# Fitting a nanobody to a SiaC family protein

How should a binder meet a surface where acidic side chains lie beside nonpolar ones? Carboxylates need polar partners to replace the water they lose, while hydrophobic groups need a close fit. A largely helical site on a SiaC family regulatory phosphoprotein domain-containing protein from Bacteroidota poses both problems.

Target sequence: MSPYVVQGTGETPGVVLDKEVGRFEFTGKSLPEDAKEFYGPILAWFDEYSTATNPQTILKMKMDYFNTASSKMLLEVFERIKTLHEAGSKVVIEWHYHEDDEDMYDAGQDYSDMIGVPFEFVSHQQAMA

Starting nanobody (VHH): AVQLQASGGGFVQPGGSLRLSCAASGFSLYLQKMGWFRQAPGKEREFVSAISARGGRTYYADSVKGRFTISRDNSKNTVYLQMNSLRAEDTATYYCAAVTLGRSFDSGEFYWGQGTQVTVSS

Folding the sequences together gives this model.
Amino acid sequence: MSPYVVQGTGETPGVVLDKEVGRFEFTGKSLPEDAKEFYGPILAWFDEYSTATNPQTILKMKMDYFNTASSKMLLEVFERIKTLHEAGSKVVIEWHYHEDDEDMYDAGQDYSDMIGVPFEFVSHQQAMA
Amino acid sequence: AVQLQASGGGFVQPGGSLRLSCAASGFSLYLQKMGWFRQAPGKEREFVSAISARGGRTYYADSVKGRFTISRDNSKNTVYLQMNSLRAEDTATYYCAAVTLGRSFDSGEFYWGQGTQVTVSS
């Protein structure tokens, strides 16, 4: 299946979804004007990916900021990861956060409690870009 | 429209107890950190307590620690503040607030409910 690659902007995250390379990554800020329009193709990509997954899927979340609408769309992305996990695939969500950003750390913990798939927490002293 | 409705305030004697409720309408709380703040006349609004979106982490101001307990019931879209061993200095208007997970209450990007009056006097 073709990779899905979108370059980040000041208001939308960078996204790399590449089955052949095994790279699944979100970076930057998410405050799109229409969150359903921005995330719709991403959800569709994971739906197609779910029919023939890699042996392991590591989703790397390197977000600096996301608004309320994006928080709901990210939950839907993580539900796709949960679906892969329930079908028997090995999955991990890597939650990257700046070490002094307790709010982003807590967000990752809350998503982990909601989704119930393995999360790995990766702290950084500087911006994750 | 998004609304937060705080209730359960009233008059109580020192050493008494009250339970405040904060119900949300127009949005669901399950992706929201919730907090309680209070403001006495002529004073700045101050932090009282906060709870994570899933309820696994709670935070308290030093002045209320051990006396107040925050909790949430996401199925009822409601947050609670159990206030025990009340003192005269707890007299204030109490407000609940909601902020998207991953954000701070001091960011200025949060929802703010109407307050409920708590008066502690003999």

Residues are numbered sequentially along each chain, not by an antibody scheme. Every structure and every effect on binding here is computed from a predicted complex, and none is measured. Each mutant is compared with the template, the best design so far, which at first is the starting nanobody.

## 1. G102M

Q: What happens when G102M gives a CDR3 glycine a long, flexible side chain?

A: The mutant is a far poorer predicted binder. Binder Gly102 only grazes target Asp103, Met104 and Ala107, and with methionine the complex cannot be modelled reliably. There is probably too little room for the side chain.

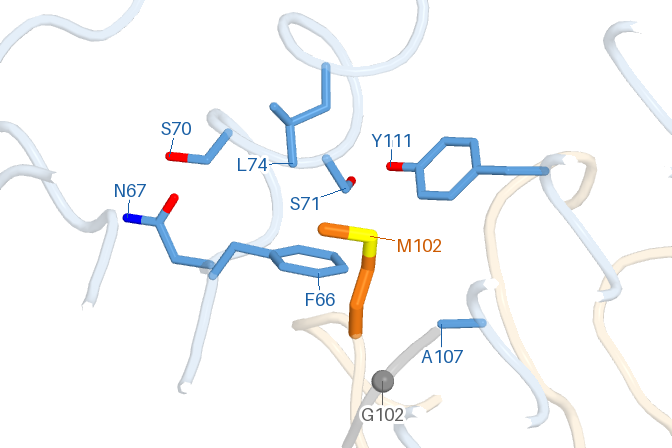
G102M laid onto the template's pose, with the old residue gray, the new one orange and target residues, including Phe66, Ala107 and Tyr111, blue. Dashes in these pictures mark polar contacts in a single prediction; the discussion ignores those that don't recur across predictions.

## 2. S52F

Q: How does S52F, a change from a small hydroxyl to an aromatic ring in CDR2, fare?

A: It underperforms in silico. Binder Ser52 makes marginal contact with target Asp110, and the mutant has no dependable pose. A bulky nonpolar ring may be a poor neighbour for that carboxylate.

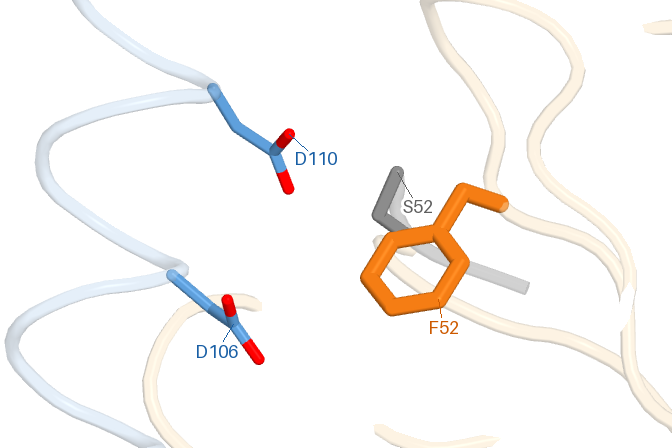
S52F with target Asp106 and Asp110.

## 3. F110A

Q: What follows when F110A removes a ring from CDR3?

A: The mutant far outperforms the template in silico and replaces it. Neither phenylalanine nor alanine at binder position 110 touches the target consistently. Elsewhere, binder Arg57 gains a salt bridge to target Asp113, and binder Leu101 gains contact with target Phe66. The benefit therefore seems indirect, perhaps arising from how the loop settles.

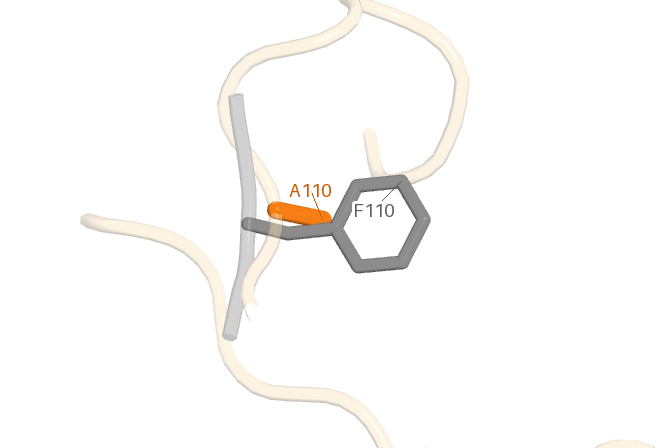
F110A, with no target residue near enough to draw.

## 4. G102Y

Q: How does the calculation treat G102Y, which puts an aromatic side chain on the CDR3 glycine?

A: It strongly disfavors the mutant. Where glycine made only light contact, binder Tyr102 lies against target Asp64, Tyr65, Phe66, Asp101, Asp103 and Met104, hydrogen bonding to Asp101 and the Asp64 backbone. Other contacts rearrange: both gains from F110A vanish, and binder Glu109 switches its hydrogen bond from target Tyr65 to Thr68. Accommodating the ring apparently costs more than its contacts return.

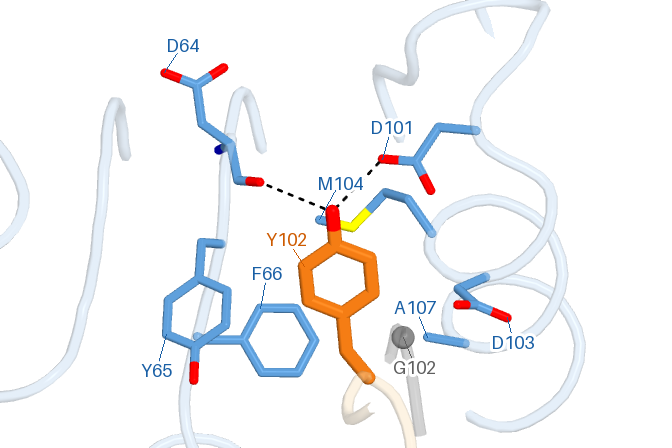
G102Y among target residues including Asp64, Tyr65, Phe66 and Asp101.

## 5. R54D

Q: What does reversing a CDR2 charge with R54D do?

A: The result is far inferior by the score. Binder Arg54 touches target Asp110 and Met114 and bonds to Asp110 through its backbone. Aspartate keeps the Met114 contact but brings negative charge close to target Asp110 and Asp113. Repulsion is the likely cause, and may also be why binder Ala53 loses its hydrogen bond to target Asp110 and binder Arg57 its salt bridge to target Asp106.

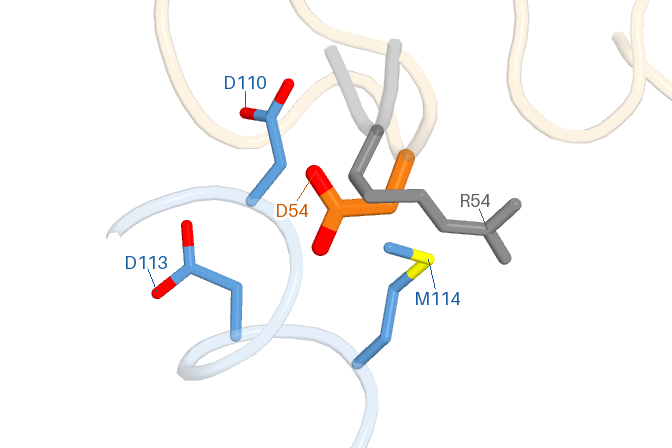
R54D with target Asp110, Asp113 and Met114.

## 6. K33Y

Q: K33Y exchanges a CDR1 lysine for tyrosine. With what result?

A: Predicted binding is much poorer. Binder Lys33 forms a salt bridge with target Asp103, which a neutral tyrosine cannot reproduce. No trustworthy pose emerges for the mutant, so blaming the lost charge pair remains an inference.

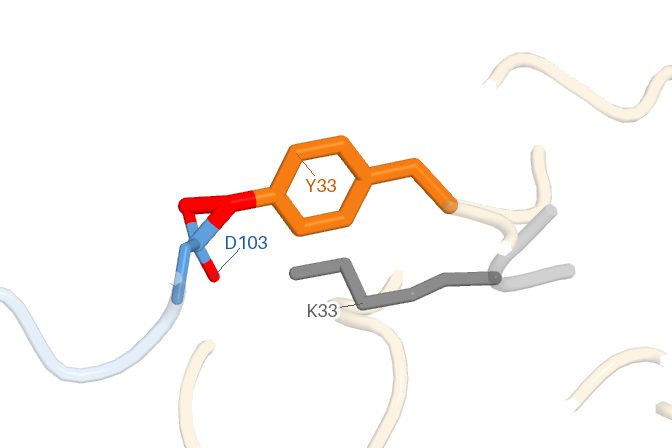
K33Y with target Asp103.

## 7. S104V

Q: Where does S104V, a serine-to-valine edit in CDR3, rank?

A: It underperforms by a wide margin in silico. Binder Ser104 just brushes target Asp103, and the valine mutant cannot be placed with confidence. So faint a contact does not explain the loss, though a branched nonpolar residue might disturb the loop.

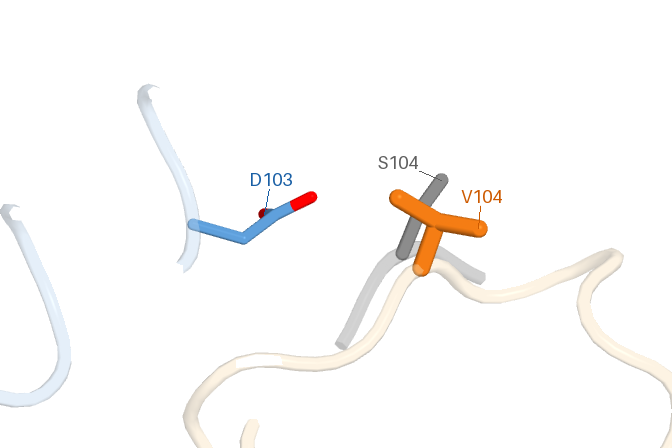
S104V with target Asp103.

## 8. L101I

Q: What comes of L101I, which moves a side-chain branch closer to the CDR3 backbone?

A: The mutant is a better predicted binder and becomes the template. Binder Leu101 rests on target Phe66, Ala107 and Tyr111. Isoleucine keeps the latter two and trades Phe66 for target Asp110. Because the isomers are alike in size and hydrophobicity, shape is the probable difference.

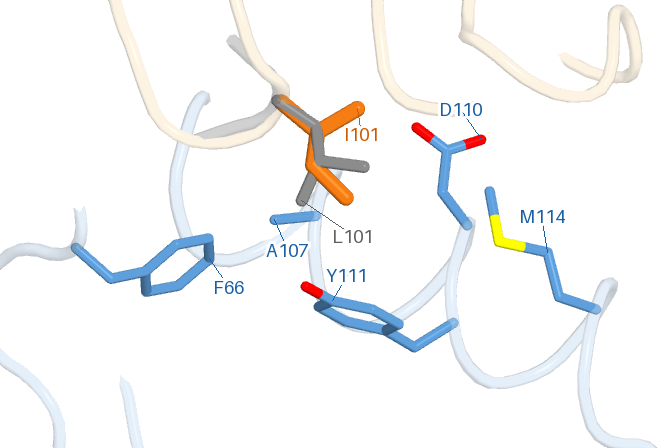
L101I with target Phe66, Ala107, Asp110, Tyr111 and Met114.

## 9. L31I

Q: How does the same exchange fare in CDR1, as L31I?

A: It is disfavored by the calculation. Binder Leu31 reaches target Ser71, Lys72 and Met114, whereas isoleucine meets only Lys72. The pose also shifts: binder Lys33 moves its salt bridge from target Asp103 to Asp110, and binder Arg54 loses its backbone hydrogen bond. Leucine's more distant branch seems to span this patch better.

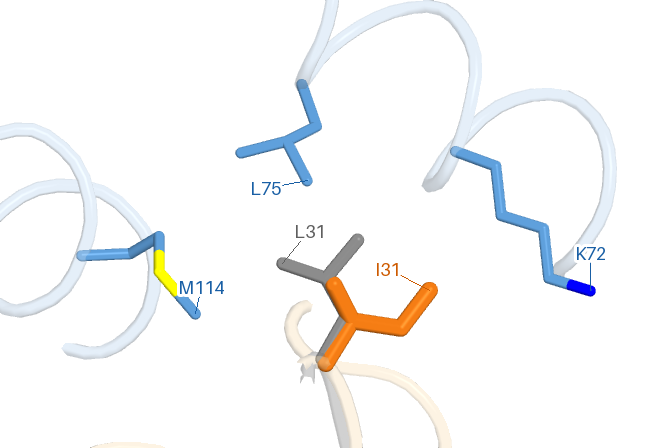
L31I, with the old binder laid onto the new pose, beside target Lys72, Leu75 and Met114.

## 10. T100D

Q: What is the effect of adding a carboxylate to CDR3 with T100D?

A: By the score, the mutant is far inferior. Binder Thr100 touches and hydrogen bonds to target Thr68. Aspartate does both and adds a bond to that residue's backbone, so the contacts do not account for the result. One possibility is the cost of stripping water from a charge that has no positive partner.

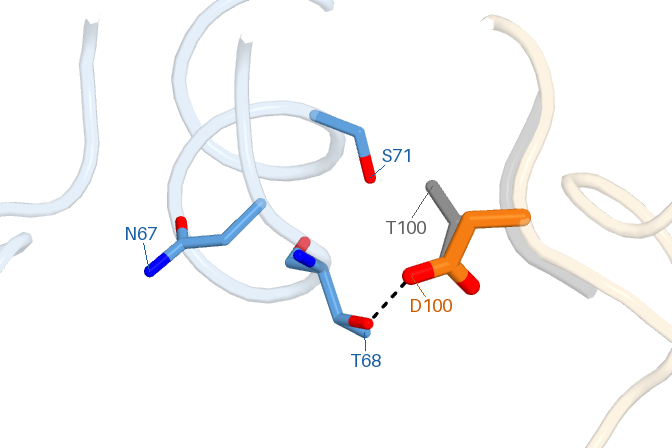
T100D with target Asn67, Thr68 and Ser71.

## 11. R54S

Q: R54S makes a long, charged CDR2 residue short and neutral. How does it compare?

A: The calculation favors this mutant, which is carried forward as the template. Binder Arg54 lies against target Asp113 and Met114, with a backbone hydrogen bond to target Asp110. Serine preserves these and adds side-chain hydrogen bonds to both aspartates. Taken with R54D, this suggests that the acidic pair suits a compact hydrogen-bond donor, needs no positive charge here and repels a negative one.

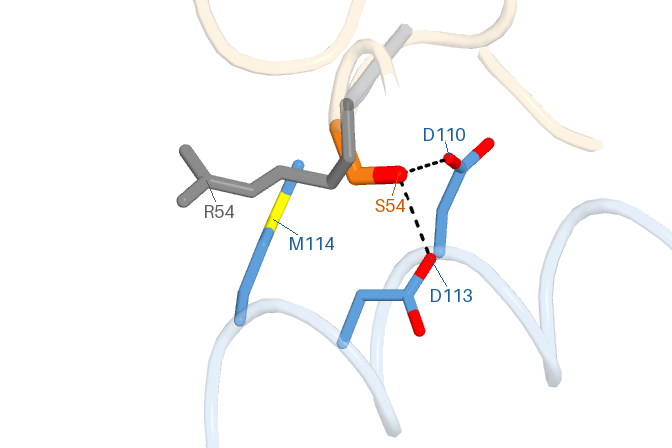
R54S with target Asp110, Asp113 and Met114.

## 12. I101K

Q: What happens when I101K introduces a positive charge into CDR3?

A: The mutant greatly underperforms in silico. Binder Ile101 sits against target Ala107, Asp110 and Tyr111, while lysine yields no reliable arrangement. Despite the nearby acid, this spot appears to call for nonpolar packing.

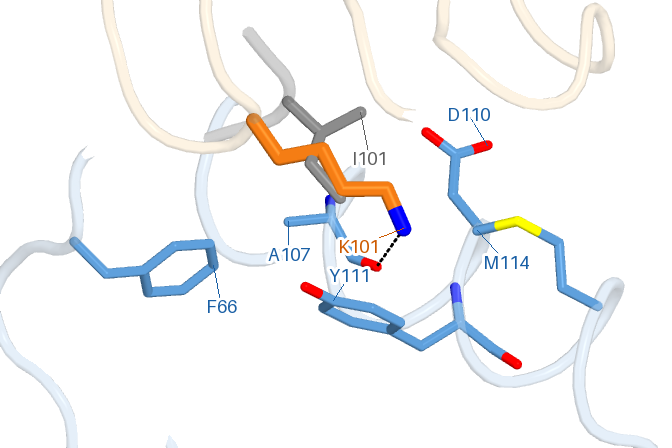
I101K with target Phe66, Ala107, Asp110, Tyr111 and Met114.

## 13. R103Q

Q: How does R103Q, which leaves a CDR3 residue polar but uncharged, perform?

A: It is about level by the score, and the template keeps arginine. Binder Arg103 hydrogen bonds to target Tyr65 and Thr68 and touches Tyr65 and Asn67. Glutamine retains the Tyr65 interactions and bonds to the backbone of target Phe66. Polar contact may matter more here than charge.

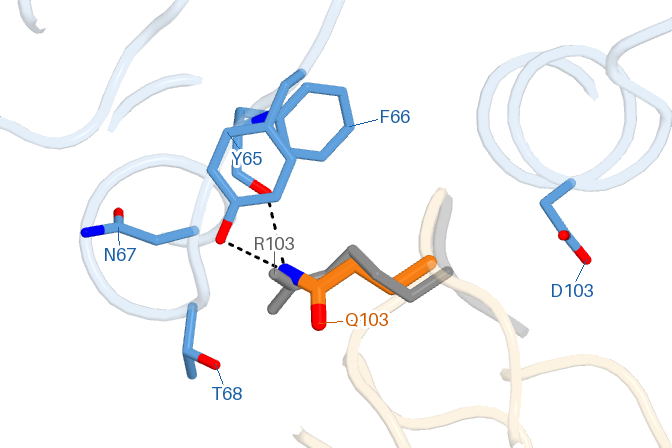
R103Q with target Tyr65, Phe66, Asn67, Thr68 and Asp103.

## 14. R57S

Q: What does shortening another CDR2 arginine, through R57S, do?

A: Predicted binding is essentially unchanged, and the edit is not kept. Binder Arg57 forms salt bridges with target Asp106 and Asp110, bonds to the Asp106 backbone and touches target Gln109. Serine makes no lasting contact, so the contacts leave the tie unexplained. Salt bridges can cost about as much in lost hydration and flexibility as they return, which may apply here.

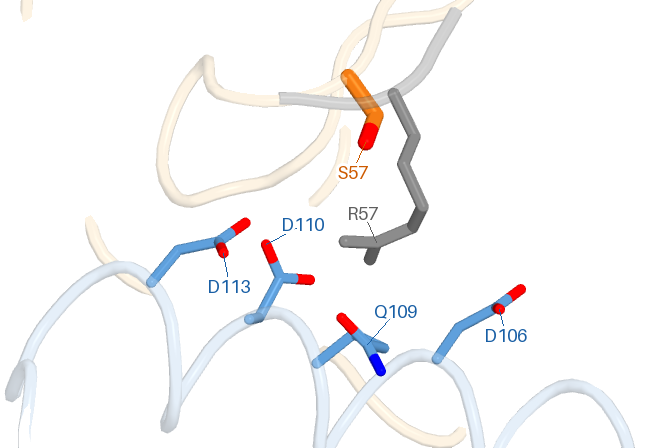
R57S with target Asp106, Gln109, Asp110 and Asp113.

## 15. I101Y

Q: I101Y replaces the CDR3 isoleucine with an aromatic residue. What is the outcome?

A: The mutant is heavily disfavored by the calculation. The fit of binder Ile101 against target Ala107, Asp110 and Tyr111 gives way to an uncertain pose. Tyrosine is plausibly too large or too polar for a space that accepts leucine and isoleucine.

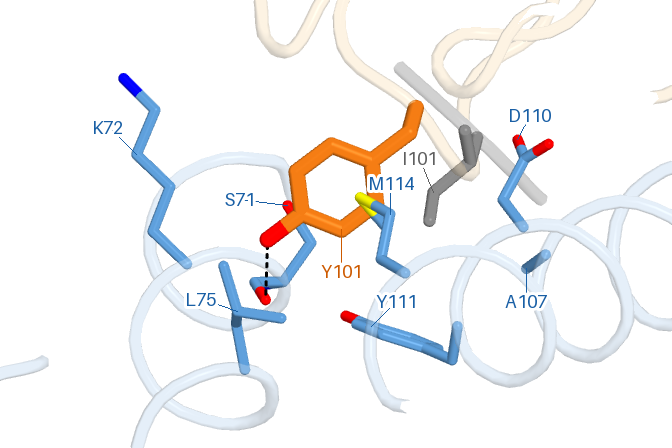
I101Y among target residues including Ser71, Leu75, Ala107 and Tyr111.

## 16. L31I

Q: How does L31I fare now that the template carries Ser54?

A: It gives a much poorer predicted binder. Isoleucine again keeps target Lys72 but gives up Ser71 and Met114, and binder Ser54 also loses touch with target Met114. Seeing the same contacts disappear in two backgrounds supports the inference that leucine's reach matters.

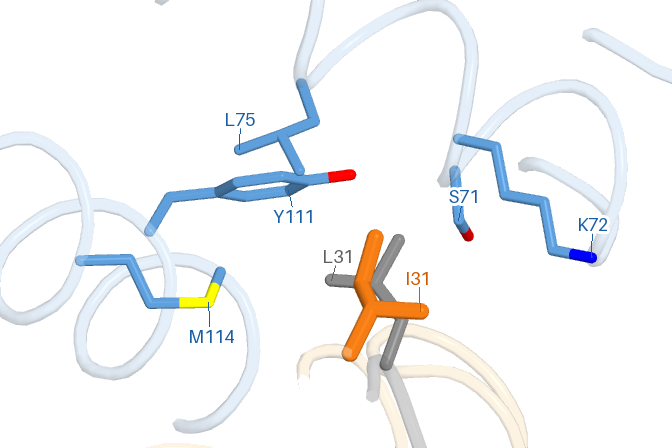
L31I with target Ser71, Lys72, Leu75, Tyr111 and Met114.

## 17. A53V

Q: What results when A53V enlarges a CDR2 alanine?

A: In silico, the mutant underperforms severely. Like binder Ala53, valine touches target Asp110 and bonds to it through the backbone, and it also reaches target Met114. However, binder Ser54 stops packing against both residues, and binder Leu31 trades target Ser71 for Leu75. The added bulk seems to make its contact at its neighbours' expense.

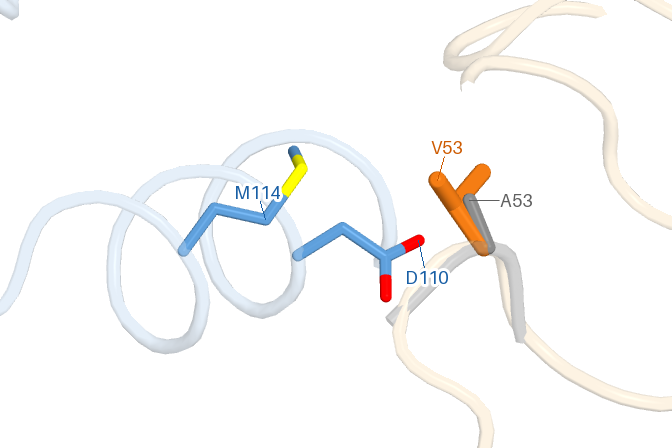
A53V with target Asp110 and Met114.

## 18. I101L

Q: With binder Ser54 in place, how does restoring the CDR3 leucine through I101L compare?

A: The mutant is inferior by the score, so isoleucine stays. Leucine keeps target Ala107 and Tyr111, regains Phe66 and loses Asp110. This mirrors L101I and suggests that the shape preference holds with either arginine or serine at binder position 54.

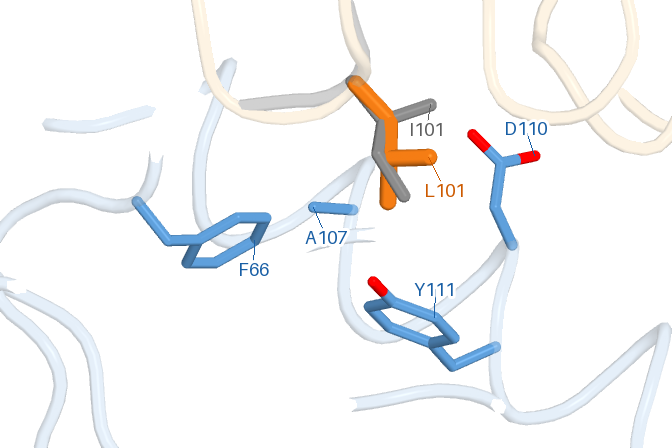
I101L with target Phe66, Ala107, Asp110 and Tyr111.

## What this target wants from a binder

The best design carries F110A, L101I and R54S. It is a far better predicted binder than the start, and its interface is modelled with confidence.

Final sequence: AVQLQASGGGFVQPGGSLRLSCAASGFSLYLQKMGWFRQAPGKEREFVSAISASGGRTYYADSVKGRFTISRDNSKNTVYLQMNSLRAEDTATYYCAAVTIGRSFDSGEAYWGQGTQVTVSS

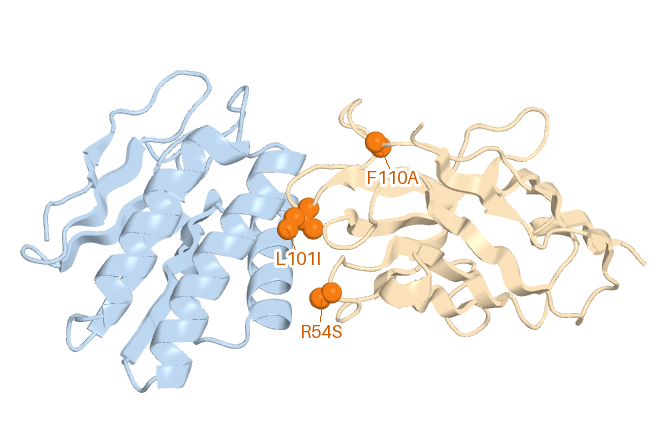
The final complex, with the target pale blue, the binder pale orange and the side chains that differ from the start as orange spheres.

Along the target's acidic stretch, the predictions favor well-placed polar partners. Binder Lys33 pairs with target Asp103, a small Ala53 offers its backbone to target Asp110, and binder Ser54 hydrogen bonds to target Asp110 and Asp113. Positive charge is not needed everywhere: binder Arg57 can become serine, or Arg103 glutamine, with little computed effect.

On the nonpolar patches, the predictions favor aliphatic side chains of a particular shape: leucine at binder position 31, spanning target Ser71, Lys72 and Met114, and isoleucine at binder position 101, against target Ala107 and Tyr111. Elsewhere in the binder's CDR3, they prefer neutral Thr100 facing target Thr68, glycine at 102, serine at 104, and alanine over phenylalanine at 110.

The calculations argue against aspartate at binder positions 54 and 100, added bulk at 52, 53, 102 and 104, tyrosine at 33, and lysine or tyrosine at 101. At this site, an extra contact is no guarantee of better predicted binding, especially when it displaces those around it.